Target, a bacterial topology modulation protein: MKKISIIGSGGSGKSTLAKSLEAKLGIEAYHLDSLFWKPGWVETGRDEWRSIQESLCAKSEWILDGNYGGTIDVRLKNSDTIIFLDINRYTCLFRAIWRSIKSYGKTRPDMAEGCKEQFDFGFAKWILDYPNSRKPKMLELLHALPNDKKVIILRSPREVKRFLENA

Starting binder, a nanobody: QVQLVESGGALVQPGGSLRLSCAASGFTISTYDTRWYRQAPGKEREWVAGMYPRVGVLSYEDSVKGRFTISRDDARNTVYLQMNSLKPEDTAVYYCNVVYDRNYWGQGTQVTVSS

Co-folded model of the target and the binder:
Amino acid sequence: MKKISIIGSGGSGKSTLAKSLEAKLGIEAYHLDSLFWKPGWVETGRDEWRSIQESLCAKSEWILDGNYGGTIDVRLKNSDTIIFLDINRYTCLFRAIWRSIKSYGKTRPDMAEGCKEQFDFGFAKWILDYPNSRKPKMLELLHALPNDKKVIILRSPREVKRFLENA
Amino acid sequence: QVQLVESGGALVQPGGSLRLSCAASGFTISTYDTRWYRQAPGKEREWVAGMYPRVGVLSYEDSVKGRFTISRDDARNTVYLQMNSLKPEDTAVYYCNVVYDRNYWGQGTQVTVSS
């Protein structure tokens, strides 16, 4: 495993797995959501975003976590390993809500009003709809991959832990 | 304050070369994504090339790959765009762009490729 894509629903633990694999394998991990969001809400154009991923995938080894369905083809083509976190939608939702609660419980002396720590119902709906809307398309893409690509589907936090122990 | 100043635009013949410069002041350019855009008359501004330190890559729009090279001189706090094998369709105003705390643009430098 040298070129790893991690995909899955919001709340499935993609970035956590990416960080754990980075530490264990010594392969640098990149979180696509963090790269896409820039200060001042500057847009990354479609061609630019695709080109950045192409250049990143040209490196000898990498871990990429994120969905970005419009450019998933670049990552699937260049990955030797794809890890799909097929975590139960209610587990994903609980994790997302818990994270929001923990963010509100944090003591910040200088925290400004209107911070983005509030739970977003649109995000909750996205998580709940994932198994019916996005997951079938993702599985179709994964099933169509060449046989030389390693596809790993992890369906529970326990399976993720076991995978990490054996990596 | 934060400023970006482009220079090096000129009139050149097809097949010629130019080097554009983007001098930054008010911040250190080396840690931020820096991009070159261009805008031809009557067209939308389009991304040409970028330098992305957080991922350690350089990226180019397809029509300029192999002809254009982005680079940086940290001592001069300056980003360059070396443009080789210039074509009439490269004619545009070229802009330097950085997102530091918000979106910053230079005033632009005109590149004209004409026989």
């Amino acid at each position: 495993m040298k070129k790893i894509s991690i995909i899955g629903s919001g709340g499935s633990g993609k970035s956590t797995l990416a960080k754990s694999l980075e530490a264990k394998l010594g392969i640098e991990a990149y979180h696509l959501d963090s790269l896409f969001w820039k200060p001042g809400w500057v847009e990354t154009g479609r061609d630019e975003w695709r080109s950045i991923q192409e250049s990143l995938c040209a490196k000898s080894e990498w871990i990429l976590d994120g969905n970005y369905g419009g450019t998933i083809d670049v990552r699937l083509k260049n990955s030797d390993t794809i890890i799909f976190l097929d975590i139960n939608r209610y587990t994903c939702l609980f994790r997302a809500i818990w994270r929001s609660i923990k963010s509100y419980g944090k003591t910040r002396p200088d925290m400004a009003e209107g911070c983005k720590e509030q739970f977003d119902f649109g995000f909750a709906k996205w998580i709940l709809d994932y198994p019916n809307s996005r997951k079938p398309k993702m599985l179709e893409l994964l099933h169509a991959l060449p046989n030389d690509k390693k596809v790993i589907i992890l369906r529970s936090p326990r399976e993720v832990k076991r995978f990490l122990e054996n990596a | 304050q934060v400023q970006l100043v482009e220079s090096g635009g000129a009139l050149v013949q097809p097949g010629g070369s130019l080097r554009l410069s983007c001098a930054a002041s008010g911040f250190t350019i080396s840690t931020y994504d820096t991009r070159w855009y261009r805008q031809a008359p009557g067209k939308e501004r389009e991304w040409v090339a970028g330098m992305y330190p957080r991922v350690g890559v350089l990226s180019y729009e397809d029509s300029v790959k192999g002809r254009f090279t982005i680079s940086r001189d940290d001592a001069r706090n300056t980003v360059y765009l070396q443009m080789n094998s210039l074509k009439p369709e490269d004619t545009a105003v070229y802009y330097c762009n950085v997102v530091y705390d918000r979106n910053y643009w230079g005033q632009g430098t005109q590149v004209t490729v004409s026989s």

The site combines a target helix carrying acidic E48 and E54, polar S51 and S55, and hydrophobic I52 and L56 with nearby Y30, L35 and a loop bearing K38 and P39. Target residues are labelled as such below, and all others are the binder's, numbered sequentially rather than by an antibody scheme. All structures and binding effects here are computed, not measured.

## Variant 1

Q: What does R54E+V55T+L58F+D101T, spanning CDR2 and CDR3, do to the starting design?

A: It is predicted to bind far more weakly, so the start remains the working design. V55 originally rests against target Y30, L35 and L56, a hydrophobic patch that may suit polar threonine poorly. The variant has no reliable pose, however, and no single mutation can be blamed.

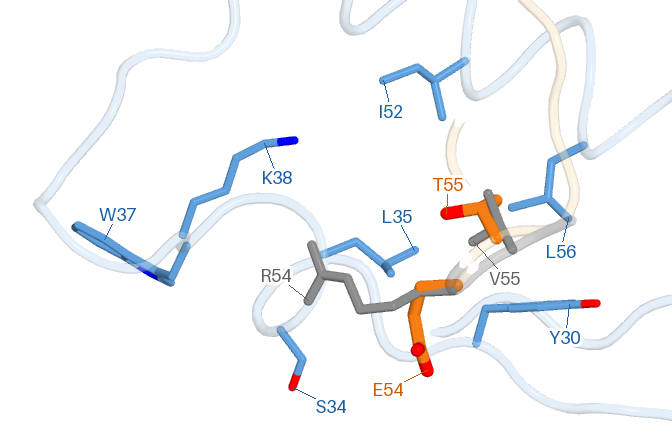
V55T and R54E overlaid on the earlier pose near target Y30, S34, L35 and L56, with old side chains gray, new ones orange and target residues blue. The close-ups each come from a single predicted structure, whose polar contacts are dashed; a bond that most other predictions lack is treated as absent in the text.

## Variant 2

Q: What happens when Y100A removes a ring from CDR3?

A: Predicted affinity is essentially unchanged, and the mutation is not kept. Tyrosine and alanine both merely graze target P39, suggesting that the ring contributes little, although some contacts shift elsewhere.

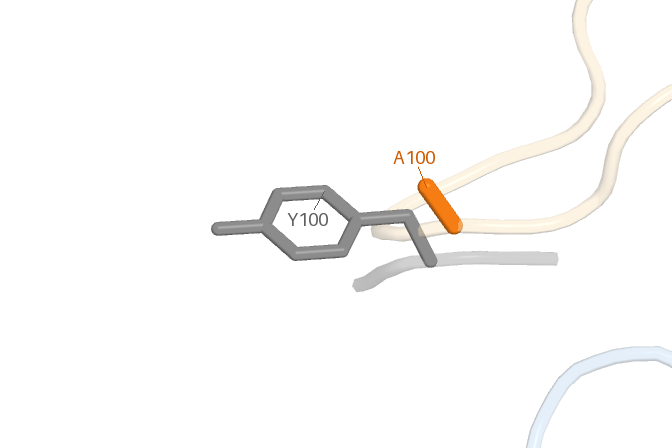
Y100A, with no target residue close enough to draw.

## Variant 3

Q: How does V57I, one extra carbon in CDR2, fare?

A: It is expected to enhance affinity and becomes the working design. Isoleucine keeps valine's contacts with target S55 and L56 and also reaches target I52, probably covering the helix's hydrophobic face more fully.

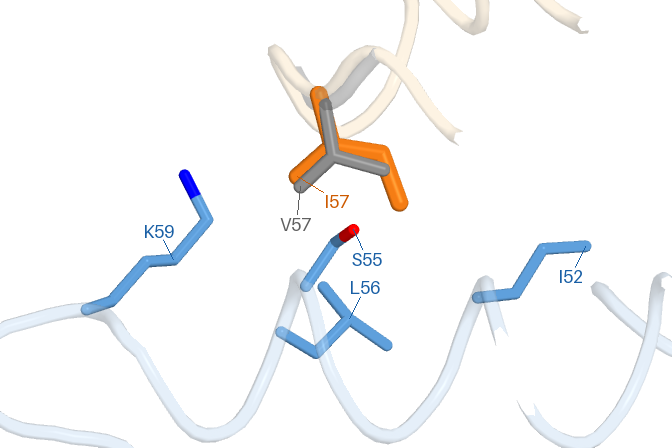
V57I beside target I52, S55 and L56.

## Variant 4

Q: What follows from R35Y+G56K+I57F+S59N in CDR1 and CDR2?

A: The predicted effect is strongly negative, and no dependable pose emerges. Tyrosine cannot reproduce R35's salt bridge to target E48, and the larger CDR2 residues may crowd the helix, but these effects cannot be separated.

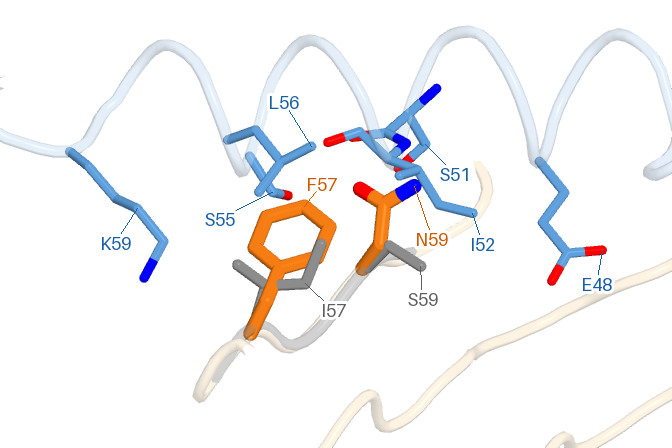
I57F and S59N overlaid on the earlier pose near target S51, I52, S55 and L56.

## Variant 5

Q: What does the negative charge of N103E do in CDR3?

A: It is expected to reduce affinity. N103 only brushes target V42, whereas glutamate lies against target K38 and forms a salt bridge. That looks attractive, so the contacts do not explain the loss.

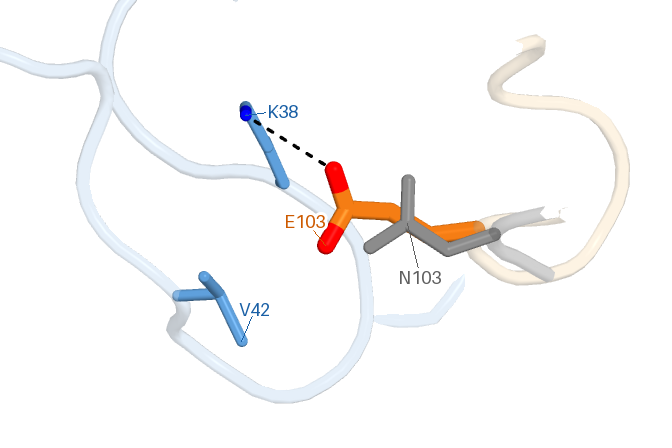
N103E with target K38 and V42.

## Variant 6

Q: How do CDR1 and CDR2 respond to T31S+D33V+R54N+L58P?

A: Much weaker binding is predicted, with no trustworthy pose. Of these positions, only L58 makes a steady contact in the working design, a backbone hydrogen bond to target S55. Proline restricts the backbone and lacks an amide hydrogen, so it may disrupt that bond, though it is not tested alone.

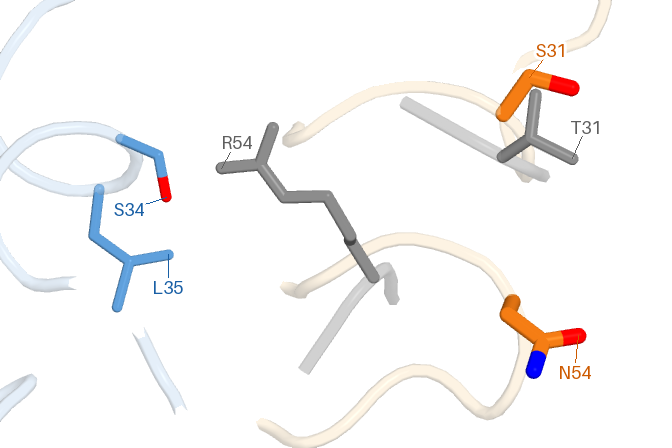
R54N and T31S overlaid on the earlier pose near target S34 and L35.

## Variant 7

Q: What about R35W+R54S+V55Y+L58T in the same loops?

A: This variant is predicted to bind far more weakly. Y55 retains valine's contacts and adds a hydrogen bond to the backbone of target H31, while T58 preserves the backbone bond to target S55. W35 trades the salt bridge with target E48 for a hydrogen bond, one possible cost among several changes.

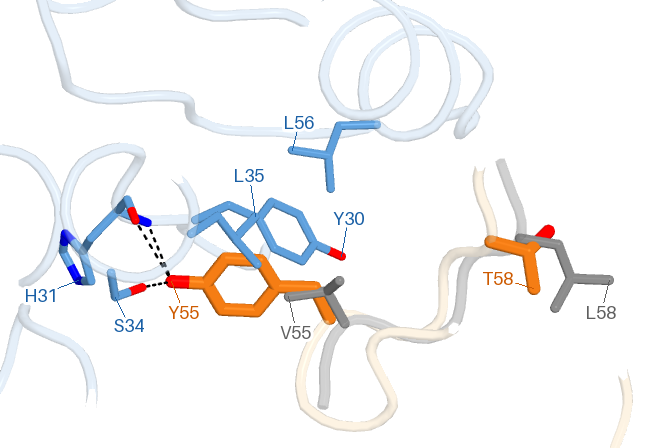
V55Y and L58T with target Y30, H31, L35 and L56.

## Variant 8

Q: What does I29V+R54K+V55L+V99D do across all three CDRs?

A: It is expected to reduce affinity sharply. L55 loses valine's contact with target L56, and D99 sits against target K38 and P39 without a salt bridge. Poorer fit or an unpaired charge could contribute, while positions 29 and 54 make no lasting contact.

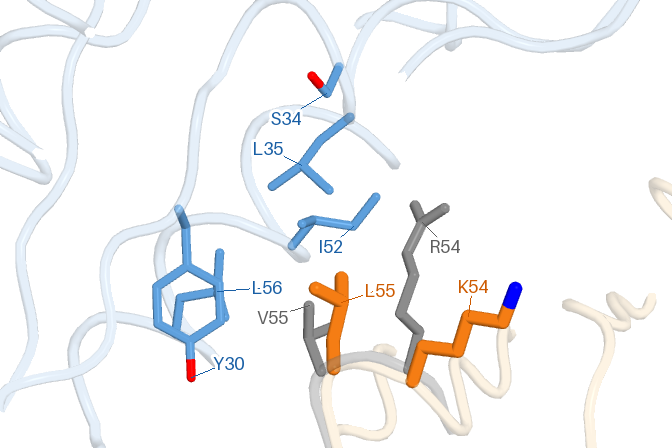
V55L and R54K with target Y30, L35 and L56.

## Variant 9

Q: How does T31S+D33N+V55A+D101R compare with the working design?

A: Its predicted effect is negative. N33 gains a hydrogen bond to the backbone of target G40, and A55 touches target W41 but gives up target Y30, L35 and L56. Alanine may be too small for that patch, although the other mutations cloud the comparison.

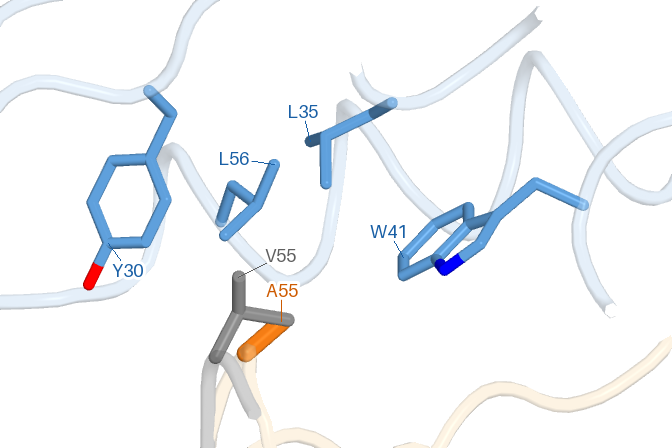
V55A with target Y30, L35, W41 and L56.

## Variant 10

Q: What happens when Y52K replaces a CDR2 ring with a positive charge?

A: Predicted affinity falls steeply, and the binder cannot be placed reliably. Y52 hydrogen-bonds to target E48 and packs against it and target I52. Lysine complements the acid in charge but apparently cannot replace the ring and its hydroxyl.

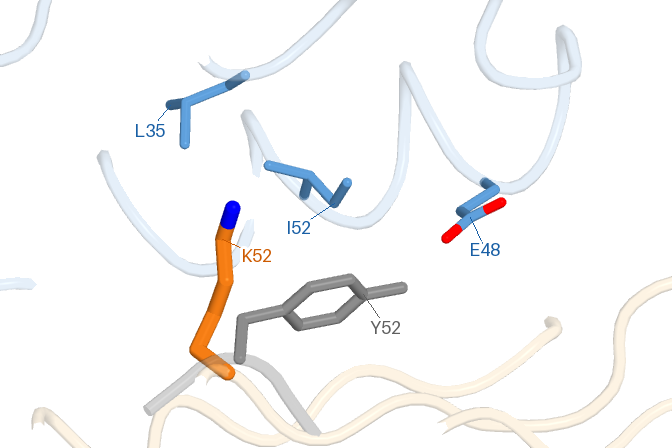
Y52K overlaid on the earlier pose near target L35, E48 and I52.

## Variant 11

Q: What comes of combining previously seen mutations as I29V+D33N+R54K+N103E?

A: The variant is predicted to bind more tightly, and all four mutations enter the working design. E103 again pairs with target K38, while the other three make no steady contact. Elsewhere, D62 no longer sits near like-charged target E54, and Y52 stops packing against target E48. Since N103E alone is unfavorable, the gain seems to require one or more of its companions, perhaps acting indirectly.

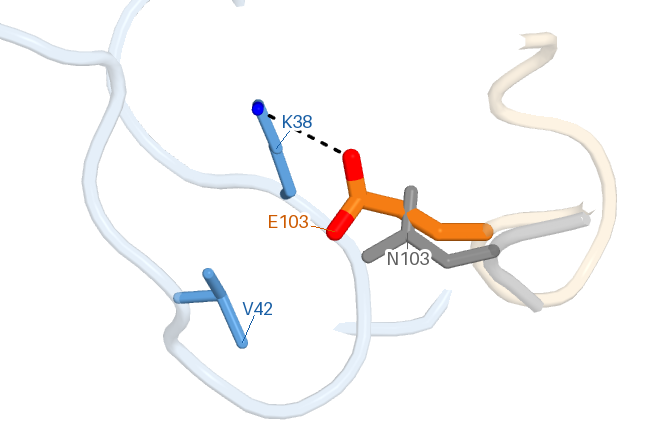
N103E beside target K38 and V42.

## Variant 12

Q: What does I57R do in CDR2?

A: It is expected to reduce affinity greatly, leaving no credible pose. Isoleucine nestles against target I52, S55 and L56, a largely nonpolar surface that probably accommodates a long, charged side chain badly.

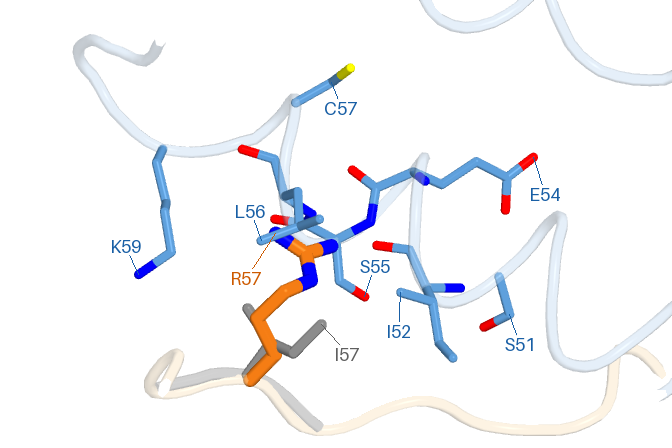
I57R overlaid on the earlier pose near target I52, S55 and L56.

## Variant 13

Q: How does Y52F+I57Q+V99M+D101A, in CDR2 and CDR3, fare?

A: The predicted effect is strongly negative, and the pose is uncertain. Phenylalanine lacks the hydroxyl for bonding to target E48, and glutamine brings polarity to where I57 meets target I52 and L56. Either could matter, as could the CDR3 mutations.

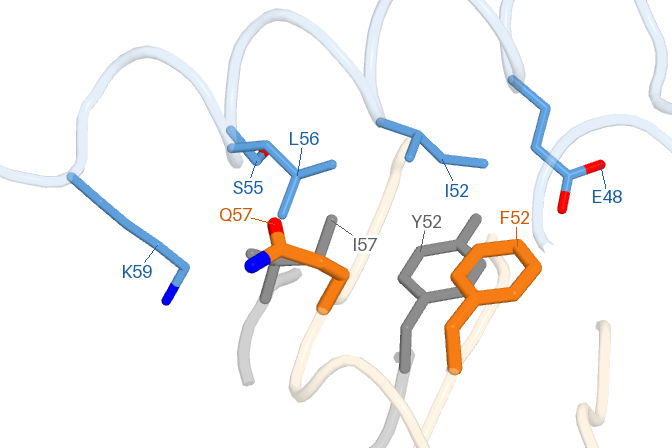
I57Q and Y52F with target E48, I52, S55 and L56.

## Variant 14

Q: What results from R35N+Y52H+G56P+E103D across the three CDRs?

A: The design is predicted to bind far more weakly and finds no convincing pose. Two partners of target E48, R35 and Y52, change together, the acid facing target K38 shortens, and proline may distort CDR2. Their individual costs are unknown.

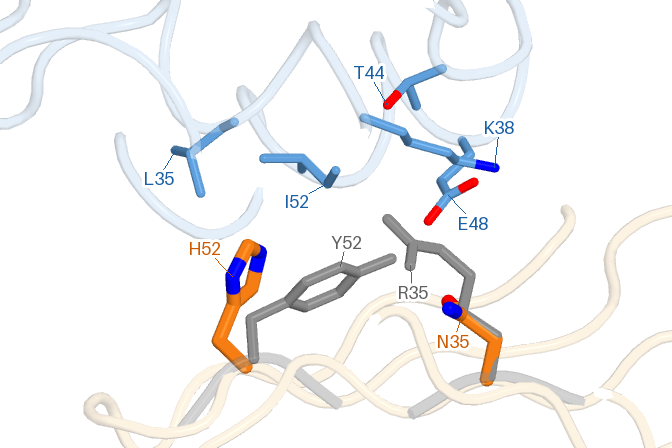
Y52H and R35N overlaid on the earlier pose near target K38, E48 and I52.

## Variant 15

Q: What does Y32R+R35K+G56R+S59G do in CDR1 and CDR2?

A: It is expected to reduce affinity. K35 keeps the salt bridge to target E48, and R56 gains one to target E28 but approaches like-charged target K59. G59 loses most of serine's contact with target S51, and E103's bridge to target K38 disappears. Together, these losses may outweigh the new contacts.

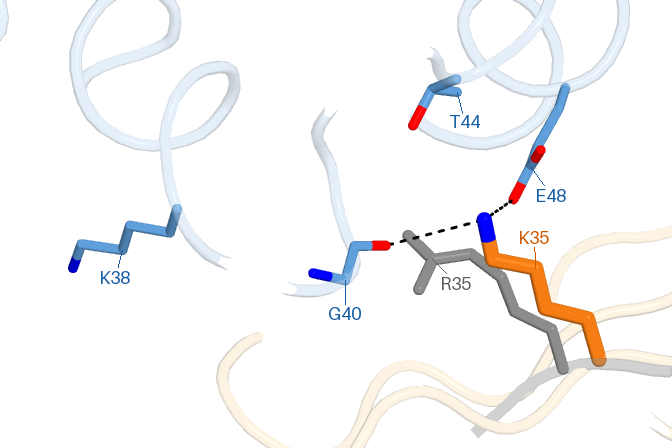
R35K with target K38, G40, T44 and E48.

## What this target wants

The best design carries I29V+D33N+R54K+V57I+N103E and is predicted to bind more tightly than the start.

Its sequence: QVQLVESGGALVQPGGSLRLSCAASGFTVSTYNTRWYRQAPGKEREWVAGMYPKVGILSYEDSVKGRFTISRDDARNTVYLQMNSLKPEDTAVYYCNVVYDREYWGQGTQVTVSS

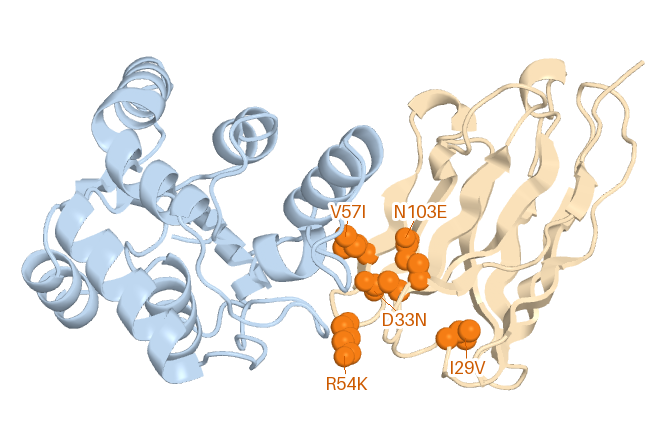
The whole final complex, with the target pale blue, the binder pale orange and side chains that differ from the start as orange spheres.

The predictions favor branched hydrophobic side chains in CDR2: valine at 55 against target Y30, L35 and L56, and isoleucine at 57 against target I52, S55 and L56. They also favor meeting target E48 with tyrosine at 52 and a positive residue at 35, although position 35 is never varied alone. Around this core, framework W47 and the backbones of L58 and Y60 hold the helix, K65 pairs with target E54, and V99 covers target P39. Glutamate at 103, facing target K38, is favored only with its accompanying mutations.

The clearest things to avoid are lysine at 52 and arginine at 57. Evidence from combined mutations also cautions against replacing V55, removing the charge at 35 or introducing proline at 56 or 58.